Nanobody design against a Trichuris TPR_REGION domain-containing protein

The target is a TPR_REGION domain-containing protein from Trichuris, possibly just one domain of it: MTSFTWKKRVEKQFREHAKRWLTESADDDVDEASPARATKVICLEDAVAKAARLENEAVFYVQNERYADGIKRLQEAIELRDTDARLHDMLSQIYLTRGEDFLAVQSAQRAVECSPLWSDAYQTLGRALINFGEVKLAVRSFSRAIVLNPANWEVRSEDLPWATRVLSRQPTSSREAEENGQQKSNASVVRRRDFLI

The starting nanobody, numbered sequentially along its chain, is: QVQLVESGGGLVQAGGSLRLSCAASGRTSGIFLMGWFRQAPGKERESVAAIEWDDDTPHYADSVKGRFTISRDNSKNTVYLQMNSLKPEDTAVYYCAALDDDPDSPYGVKAYWGQGTQVTVSS

A model of the two together, with the target as the first chain:
């Protein structure tokens, strides 16, 4: 029995994040802005409205386990709004679900760069880092998440304790630290977490 | 193992300025992040500003960008928050926090918090 089921918590955050975007999304703006056929043509999606639609499509595909389609939609949305940390965080979570650890780290790192004080982005980065084999960096990332939002119970009660247990099992020698750097991509990923999307 | 002492809070009129200080003592060599957080009555604590220990890169919440500045002194043991153009909504207890690499900690990293300093901005 897995003691950590990150999938349910990641899916909840992903769905709530997407729901908030949907309820405030440009899809309503587009419909609202198009009272006639000619004005609908003139009111073709601007970059904000198109990015919102692409995000909504990504959520739909991901909820139906069509991850490749979801990734494509998020990548297209990011081309339009590349400083939106939420899009990068969502993309990282999909990569985590697919076991694409390196891409998950890259996307999560971009999310924290876009919003350096956003607790959820550091939680996602920590999960990506531990799966990638960077356990010390994952502990640091989870610690940032807790400080930035002490009410982030998943990190406090599950993510950080798990990362700490993994860290305590790692070799501490200089030789082993160097070998861990080489082998982290292959051997030090101890367990892939199931993500609920 | 790290102790944080805040100072510089007080009462100020809107549009005024305050400078908060946070002095770190004890084993500070493992610190990798320090920051300022605040909690207004009836609200959850929120991040205000943080500074990366390795290169002094600052980060700011959107609500304070352009008004607040985080910095470190030459000794690197004191972190400052210069608060300009203060608004009544900046009224809160301000906390200093540090994240420290602590290999003796069962978690490998430990968070330290100050006791807080009150900032009150009157209209």
């Amino acid at each position: 029995m897995t003691s950590f089921t990150w999938k349910k918590r990641v899916e909840k955050q992903f769905r709530e994040h997407a729901k908030r975007w949907l309820t405030e999304s440009a899809d309503d703006d587009v419909d609202e802005a198009s009272p006639a056929r000619a004005t609908k043509v003139i009111c073709l999606e601007d970059a904000v409205a198109k990015a919102a639609r692409l995000e909504n499509e990504a959520v739909f595909y991901v909820q139906n386990e069509r991850y490749a389609d979801g990734i494509k939609r998020l990548q297209e949305a990011i081309e339009l709004r590349d400083t939106d940390a939420r899009l990068h965080d969502m993309l990282s979570q999909i990569y985590l679900t697919r076991g694409e650890d390196f891409l998950a780290v890259q996307s999560a790192q971009r999310a924290v760069e876009c919003s350096p004080l956003w607790s959820d982005a550091y939680q996602t980065l920590g999960r990506a880092l531990i799966n990638f084999g960077e356990v010390k960096l994952a502990v640091r990332s989870f610690s940032r998440a807790i400080v930035l939002n002490p009410a982030n119970w998943e990190v406090r009660s599950e993510d950080l304790p798990w990362a700490t247990r993994v860290l305590s099992r790692q070799p501490t020698s200089s030789r082993e630290a160097e070998e861990n750097g080489q082998q982290k991509s292959n051997a030090s990923v101890v367990r892939r977490r199931d993500f609920l999307i | 193992q790290v102790q944080l002492v805040e100072s510089g809070g007080g009462l100020v009129q809107a549009g005024g300025s305050l400078r908060l200080s946070c002095a770190a003592s004890g084993r500070t060599s493992g610190i990798f992040l320090m920051g300022w957080f605040r909690q207004a009555p009836g609200k959850e604590r929120e991040s205000v500003a943080a500074i990366e220990w390795d290169d002094d890169t600052p980060h700011y919440a959107d609500s304070v960008k352009g008004r607040f500045t985080i910095s470190r002194d030459n000794s690197k043991n004191t972190v400052y928050l210069q608060m300009n153009s203060l608004k009544p909504e900046d009224t809160a207890v301000y906390y200093c926090a540090a994240l420290d690499d602590d290999p003796d900690s069962p978690y490998g990293v430990k968070a330290y918090w100050g006791q807080g300093t009150q900032v009150t901005v009157s209209s």

All structures and outcomes here are computed predictions, and none has been tested by experiment.

Round 1 makes two changes to the nanobody, D56G in CDR2 and D100A in CDR3. Neither aspartate has a steady contact with the target. The modelled interaction gets stronger, and both changes are kept. Gly56 and Ala100 make no steady contact either, so the contacts do not explain the gain. Removing two negative charges or altering loop flexibility may help, but the two changes cannot be judged separately.

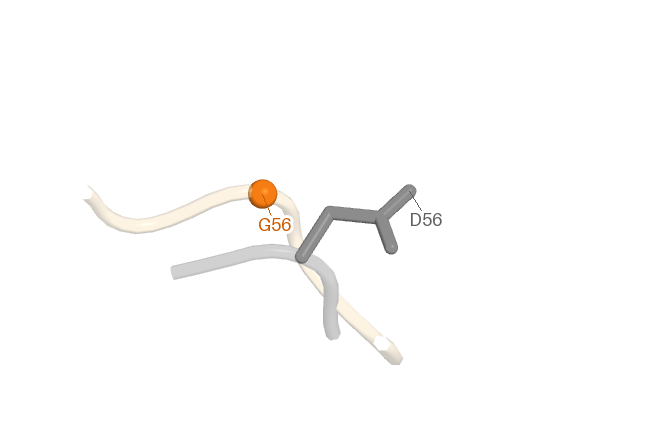
D56G, with no target residue near enough to draw; in close-ups the old side chain is gray, the new one orange and target residues blue. These views use one predicted model apiece and draw its polar contacts as dashes; the text counts only contacts that most of the models share.

Round 2 tries Y107S in CDR3, where the tyrosine lies against the target's helical residues Leu160 and Thr164. The modelled interaction becomes much stronger, and Ser107 joins the best design so far. The serine touches only Thr164, and the nanobody's Val109 loses its contact with the target's Ser143. Since fewer contacts do better here, the large ring may have been keeping the loop from settling comfortably.

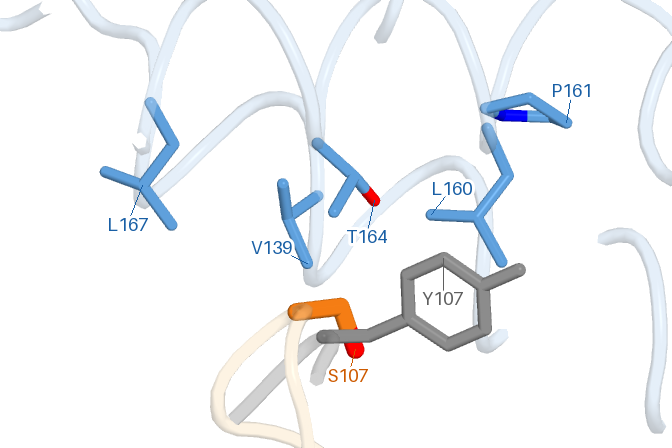
Y107S with target residues Val139, Leu160, Pro161, Thr164 and Leu167.

Round 3 pairs L33E in CDR1 with V109M in CDR3. Leu33 rests on the target's Arg144, and Val109 on its Val139. The modelled interaction is far weaker, and the pair is dropped. The nanobody has no reliable placement, so no new contacts can be read. Glutamate might pair with an arginine, but it gives up a nonpolar surface, while methionine may be too long for valine's place. Either could be responsible.

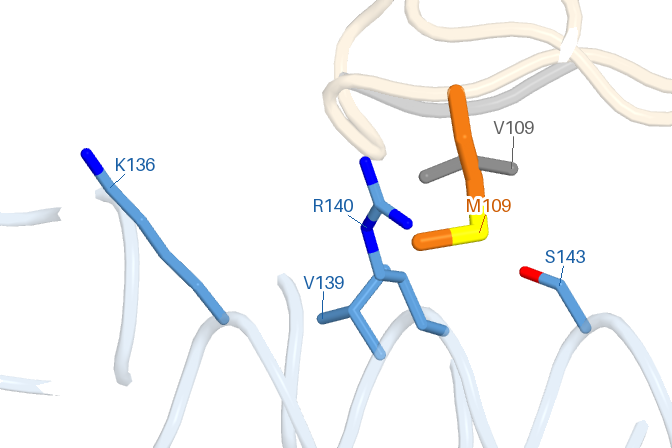
V109M overlaid on the earlier pose, with target residues Lys136, Val139, Arg140 and Ser143.

In round 4, S107R replaces the CDR3 serine that touches the target's Thr164. This weakens the modelled interaction, so serine stays. Arg107 reaches both Leu160 and Thr164, as the tyrosine did, and the nanobody's Val109 picks up the target's Arg140 and Ser143. Two large side chains now do worse than serine despite touching more, which suggests that this spot suits a small residue.

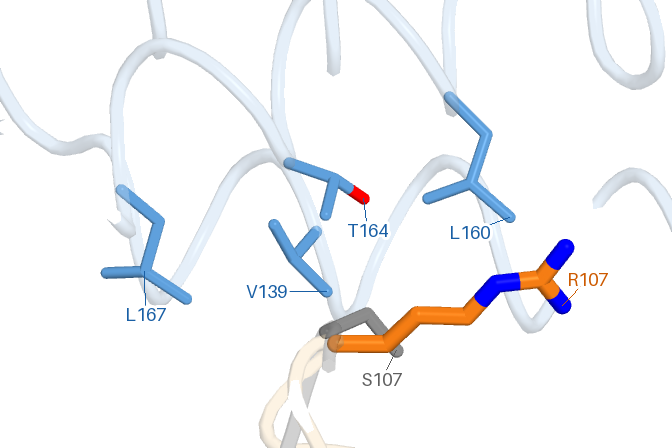
S107R with target residues Val139, Leu160, Thr164 and Leu167.

Round 5 combines S107R with F32N in CDR1. Ser107 touches the target's Thr164, and Phe32 lies against its Arg140 and Arg144. The modelled interaction weakens sharply, and neither change is kept. No dependable pose emerges. S107R alone costs less, so the extra loss plausibly involves Asn32, which lacks the broad ring that can rest against arginine side chains.

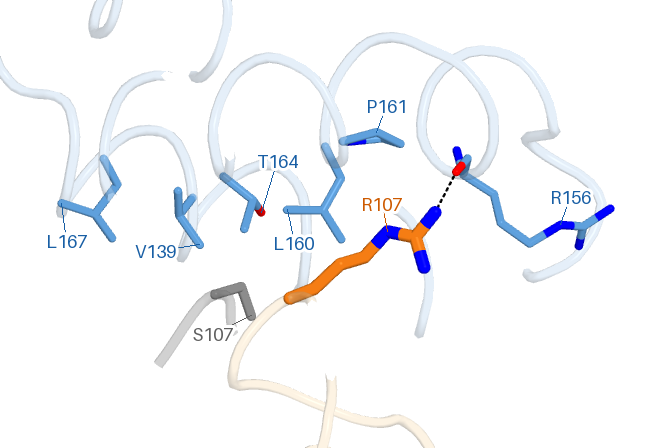
S107R with target residues including Val139, Arg156, Leu160 and Thr164.

Round 6 tests L99F in CDR3. Leu99 sits against Ser143, Arg144 and Val147, on one face of a target helix. The result is a much weaker modelled interaction, and leucine is retained. The variant cannot be placed with confidence. Phenylalanine is also hydrophobic, so the likely trouble is shape: a larger, flat ring may not fit where the branched leucine does.

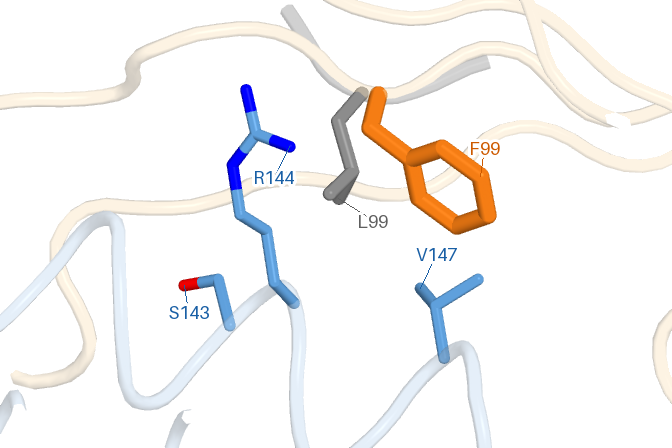
L99F overlaid on the earlier pose, with target residues Ser143, Arg144 and Val147.

Round 7 introduces two tryptophans, F32W in CDR1 and A50W in CDR2. Phe32 contacts the target's Arg140 and Arg144, while Ala50 only grazes its loop residue Leu117. The modelled interaction gets weaker, and both are discarded. Trp32 keeps the two arginines, and Trp50 reaches the target's Leu117, Val147 and Leu148. In the framework, Ser47 gains a hydrogen bond to the backbone of Leu148, but Phe37 loses both Val147 and Leu148. Trp50 may be displacing useful framework packing, although Trp32 could share in the loss.

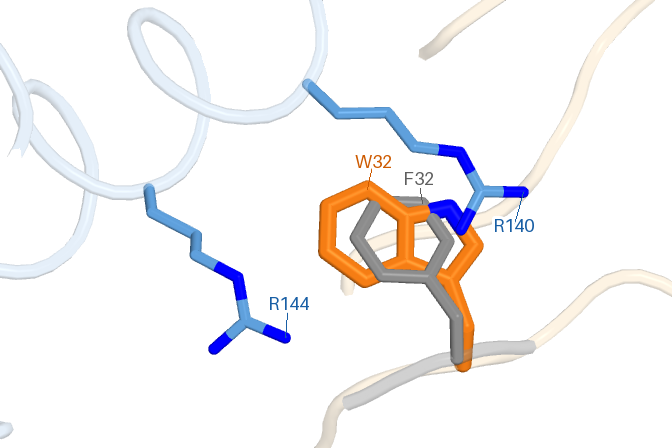
F32W with target residues Arg140 and Arg144.

Round 8 makes the single change L33W, at the CDR1 leucine that rests on the target's Arg144. The modelled interaction strengthens, and Trp33 is carried forward. It keeps Arg144 and extends to the target's Val147. An indole ring suits this mixed surface, probably because it can lie along the arginine while also covering the nonpolar valine one helical turn away.

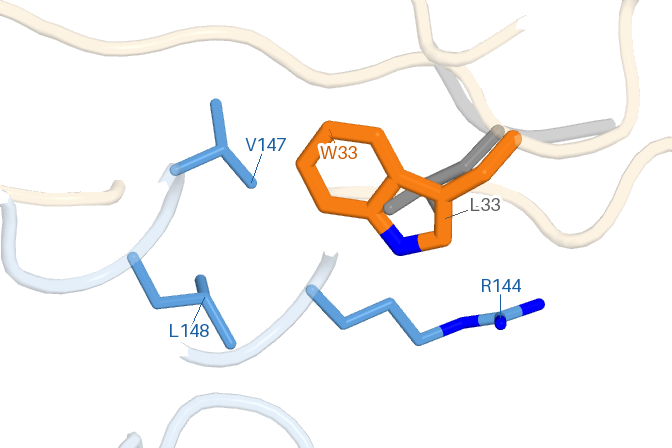
L33W with target residues Arg144, Val147 and Leu148.

Round 9 repeats L99F, now with Trp33 present. Leu99 still contacts the target's Ser143, Arg144 and Val147. The modelled interaction again gets far weaker, and the change is rejected. As before there is no trustworthy pose, so the new tryptophan does not appear to make room for a ring at position 99.

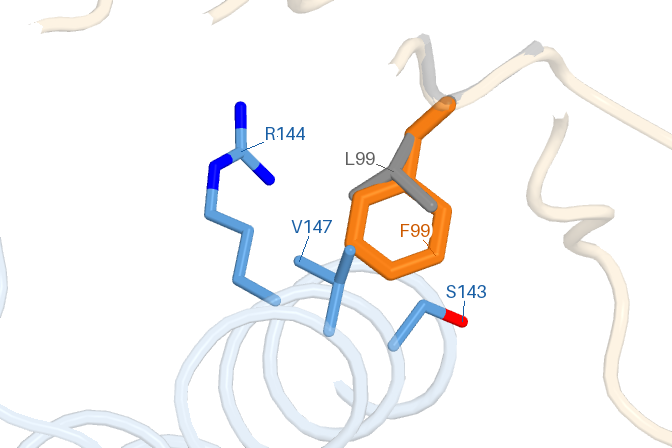
L99F overlaid on the earlier pose, beside target residues Ser143, Arg144 and Val147.

Round 10 joins E52K in CDR2 with L99T in CDR3. Glu52 forms a salt bridge with the target's Arg144, and Leu99 contacts that arginine along with Ser143 and Val147. The modelled interaction is greatly weakened, and the best design so far stands. The pose becomes uncertain. Lysine would put a positive charge beside the arginine, and threonine would cover less of the helix, but their effects cannot be separated.

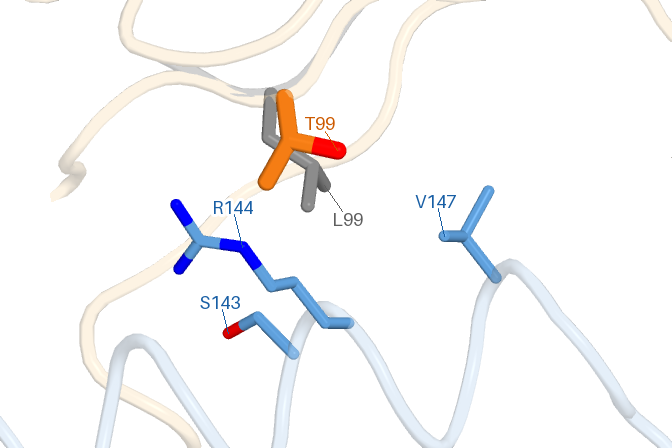
L99T overlaid on the earlier pose, with target residues Ser143, Arg144 and Val147.

Round 11 takes E52K together with S107I, replacing the salt-bridge partner of the target's Arg144 and the serine on its Thr164. Again the modelled interaction is much weaker, and the pair is set aside. No reliable pose is found. Both variants with Lys52 fare badly, consistent with charge repulsion, but it is never tested alone, and isoleucine adds bulk where serine has done best.

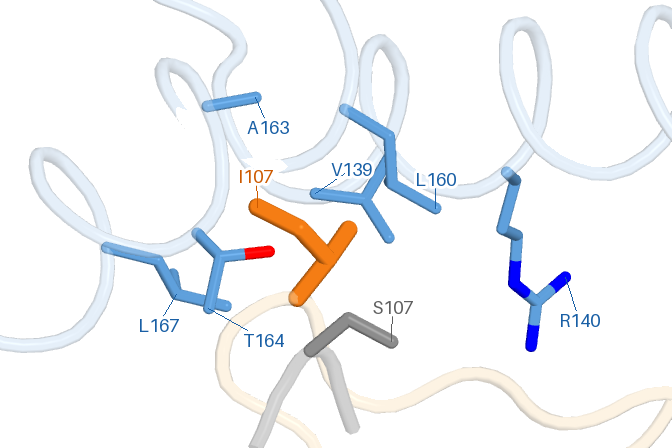
S107I overlaid on the earlier pose, with target residues including Val139, Leu160 and Thr164.

Round 12 tries F32R, exchanging the CDR1 ring that lies on the target's Arg140 and Arg144. The modelled interaction stays about the same, and Phe32 remains. The nanobody takes a different pose, in which Arg32 touches the target's Glu134 and Leu137 and forms a salt bridge with Glu134. That charge pair may make up for the lost ring, but the tie does not show that arginine fits the original site.

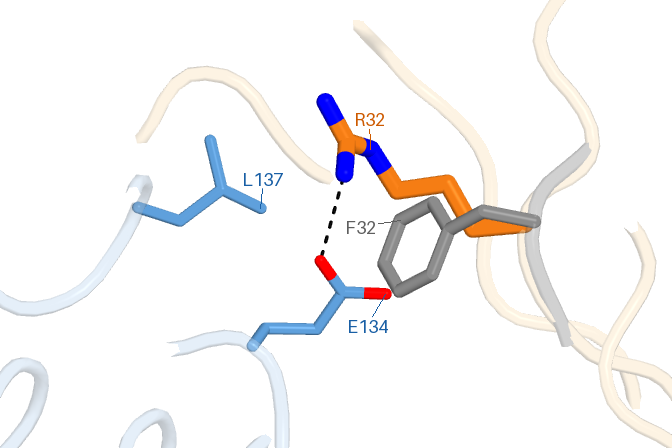
F32R with the earlier nanobody overlaid on the new pose, beside target residues Glu134 and Leu137.

Round 13 makes two CDR3 changes, L99F and D101E. Leu99 contacts the target's Ser143, Arg144 and Val147, and Asp101 forms a salt bridge with its Arg140. A far weaker modelled interaction follows, and neither is adopted. The placement is unreliable, as it is with L99F alone, so this says little about whether the longer glutamate could serve at position 101.

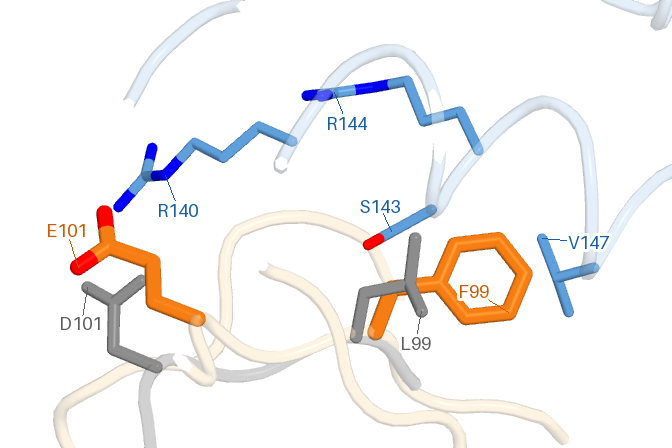
L99F and D101E overlaid on the earlier pose, with target residues Arg140, Ser143, Arg144 and Val147.

Round 14 tests F32L at the phenylalanine that contacts the target's Arg140 and Arg144. The modelled interaction gets weaker, so the ring stays. The pose shifts and Leu32 touches the target's Glu134 instead, while Leu99 loses the target's Val147 and Val109 loses its Val139. Leucine offers neither an aromatic face for the arginines nor a charge for Glu134, which may explain why it trails both phenylalanine and arginine.

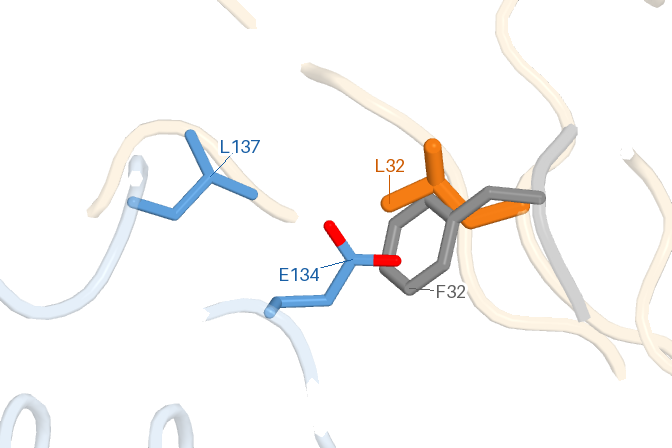
F32L with the earlier nanobody overlaid on the new pose, beside target residues Glu134 and Leu137.

In round 15, D101Y replaces the CDR3 aspartate that pairs with the target's Arg140. The modelled interaction weakens greatly, and Asp101 is retained. The variant has no convincing pose. Tyrosine can lie against an arginine, but it is bulky and uncharged, and apparently cannot stand in for this salt bridge.

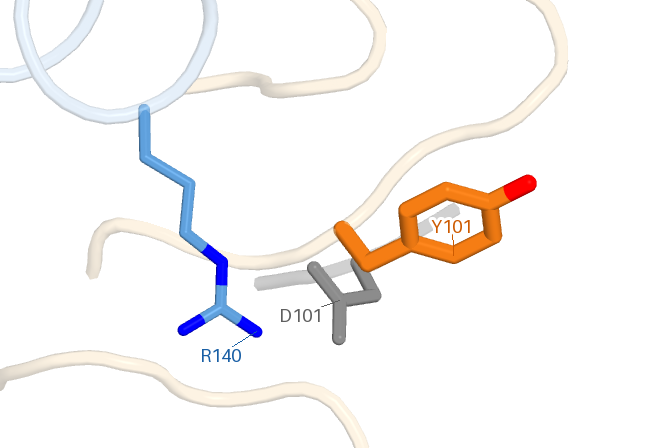
D101Y overlaid on the earlier pose, with target residue Arg140.

Round 16 tries D101P at the same partner of the target's Arg140. This too leaves the modelled interaction much weaker and is dropped. The pose is again uncertain. Proline may also distort the loop, but what it shares with tyrosine is the missing negative charge, the simplest explanation for both results.

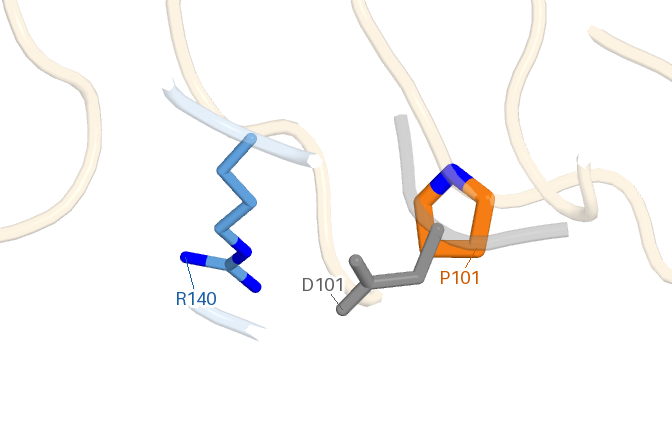
D101P overlaid on the earlier pose, with target residue Arg140.

Round 17 makes A50L in CDR2, where alanine just brushes the target's Leu117. The modelled interaction is essentially unchanged, and alanine stays. Leu50 contacts the target's Leu117 and Arg144, but the nanobody's Phe32 loses Arg144 and its Leu99 loses Arg144 and Val147. As with Trp50, added bulk seems to trade existing contacts for new ones.

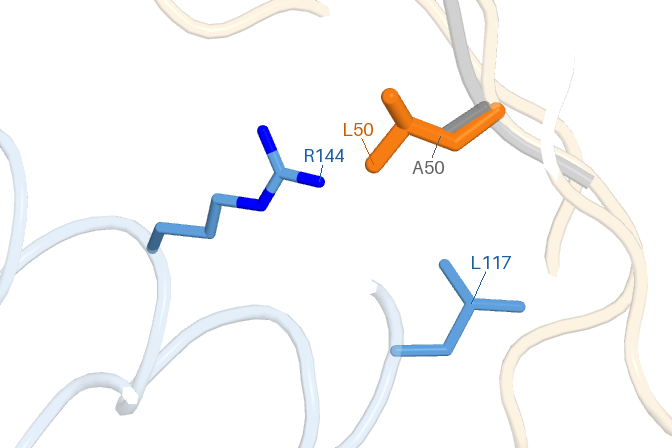
A50L with target residues Leu117 and Arg144.

Round 18 tests H59L in CDR2, where the histidine rests on the target's loop residues Pro116 and Leu117. The modelled interaction gets weaker, and histidine is kept. The nanobody adopts another pose, with Leu59 making no steady contact. The flat histidine ring may fit against the proline in a way that leucine cannot, helping to hold the orientation.

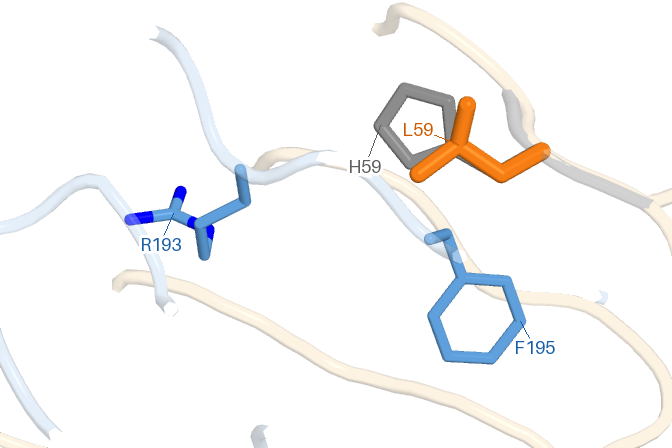
H59L with the earlier nanobody overlaid on the new pose, beside target residues Arg193 and Phe195.

The best design overall is the one from round 8, carrying L33W, D56G, D100A and Y107S. Its interface is predicted with confidence, and its modelled interaction is far stronger than the starting design's. Its sequence is: QVQLVESGGGLVQAGGSLRLSCAASGRTSGIFWMGWFRQAPGKERESVAAIEWDDGTPHYADSVKGRFTISRDNSKNTVYLQMNSLKPEDTAVYYCAALADDPDSPSGVKAYWGQGTQVTVSS

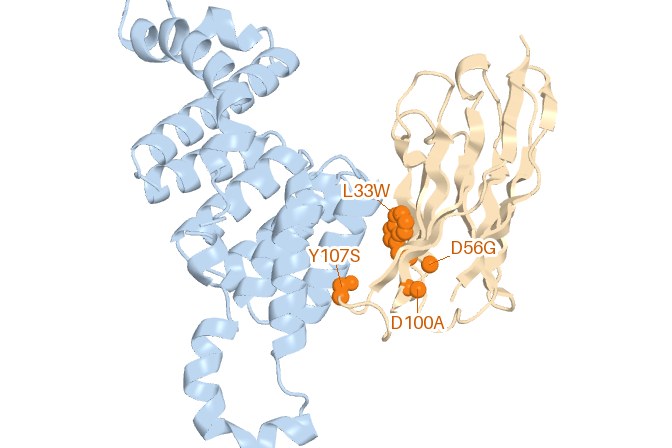
The final complex, with the target pale blue, the nanobody pale orange and the side chains that differ from the start as orange spheres.

The predictions favor a binder built around the target helix bearing Arg140, Ser143, Arg144 and Val147. They favor meeting its arginines with both acids and rings: Asp101 pairs with Arg140, Glu52 pairs with Arg144, Phe32 lies against both, and Trp33 spans Arg144 and Val147. Position 99 does best with leucine and position 107 with a small residue such as serine. Around this core, His59 and Ser47 meet the target's loop at Pro116 and Leu117, Val109 covers its Val139, and framework Phe37 and Trp113 supply nonpolar cover for its Val147, with Phe37 also reaching Leu148.

The predictions disfavor phenylalanine at 99, large side chains at 107, removal of the charge at 101, and leucine at 32 or 59. A positive charge at 52 also looks unfavorable, though it is only tested alongside other changes. Extra bulk at 50 brings no predicted gain, and more contacts do not by themselves make a better design against this target.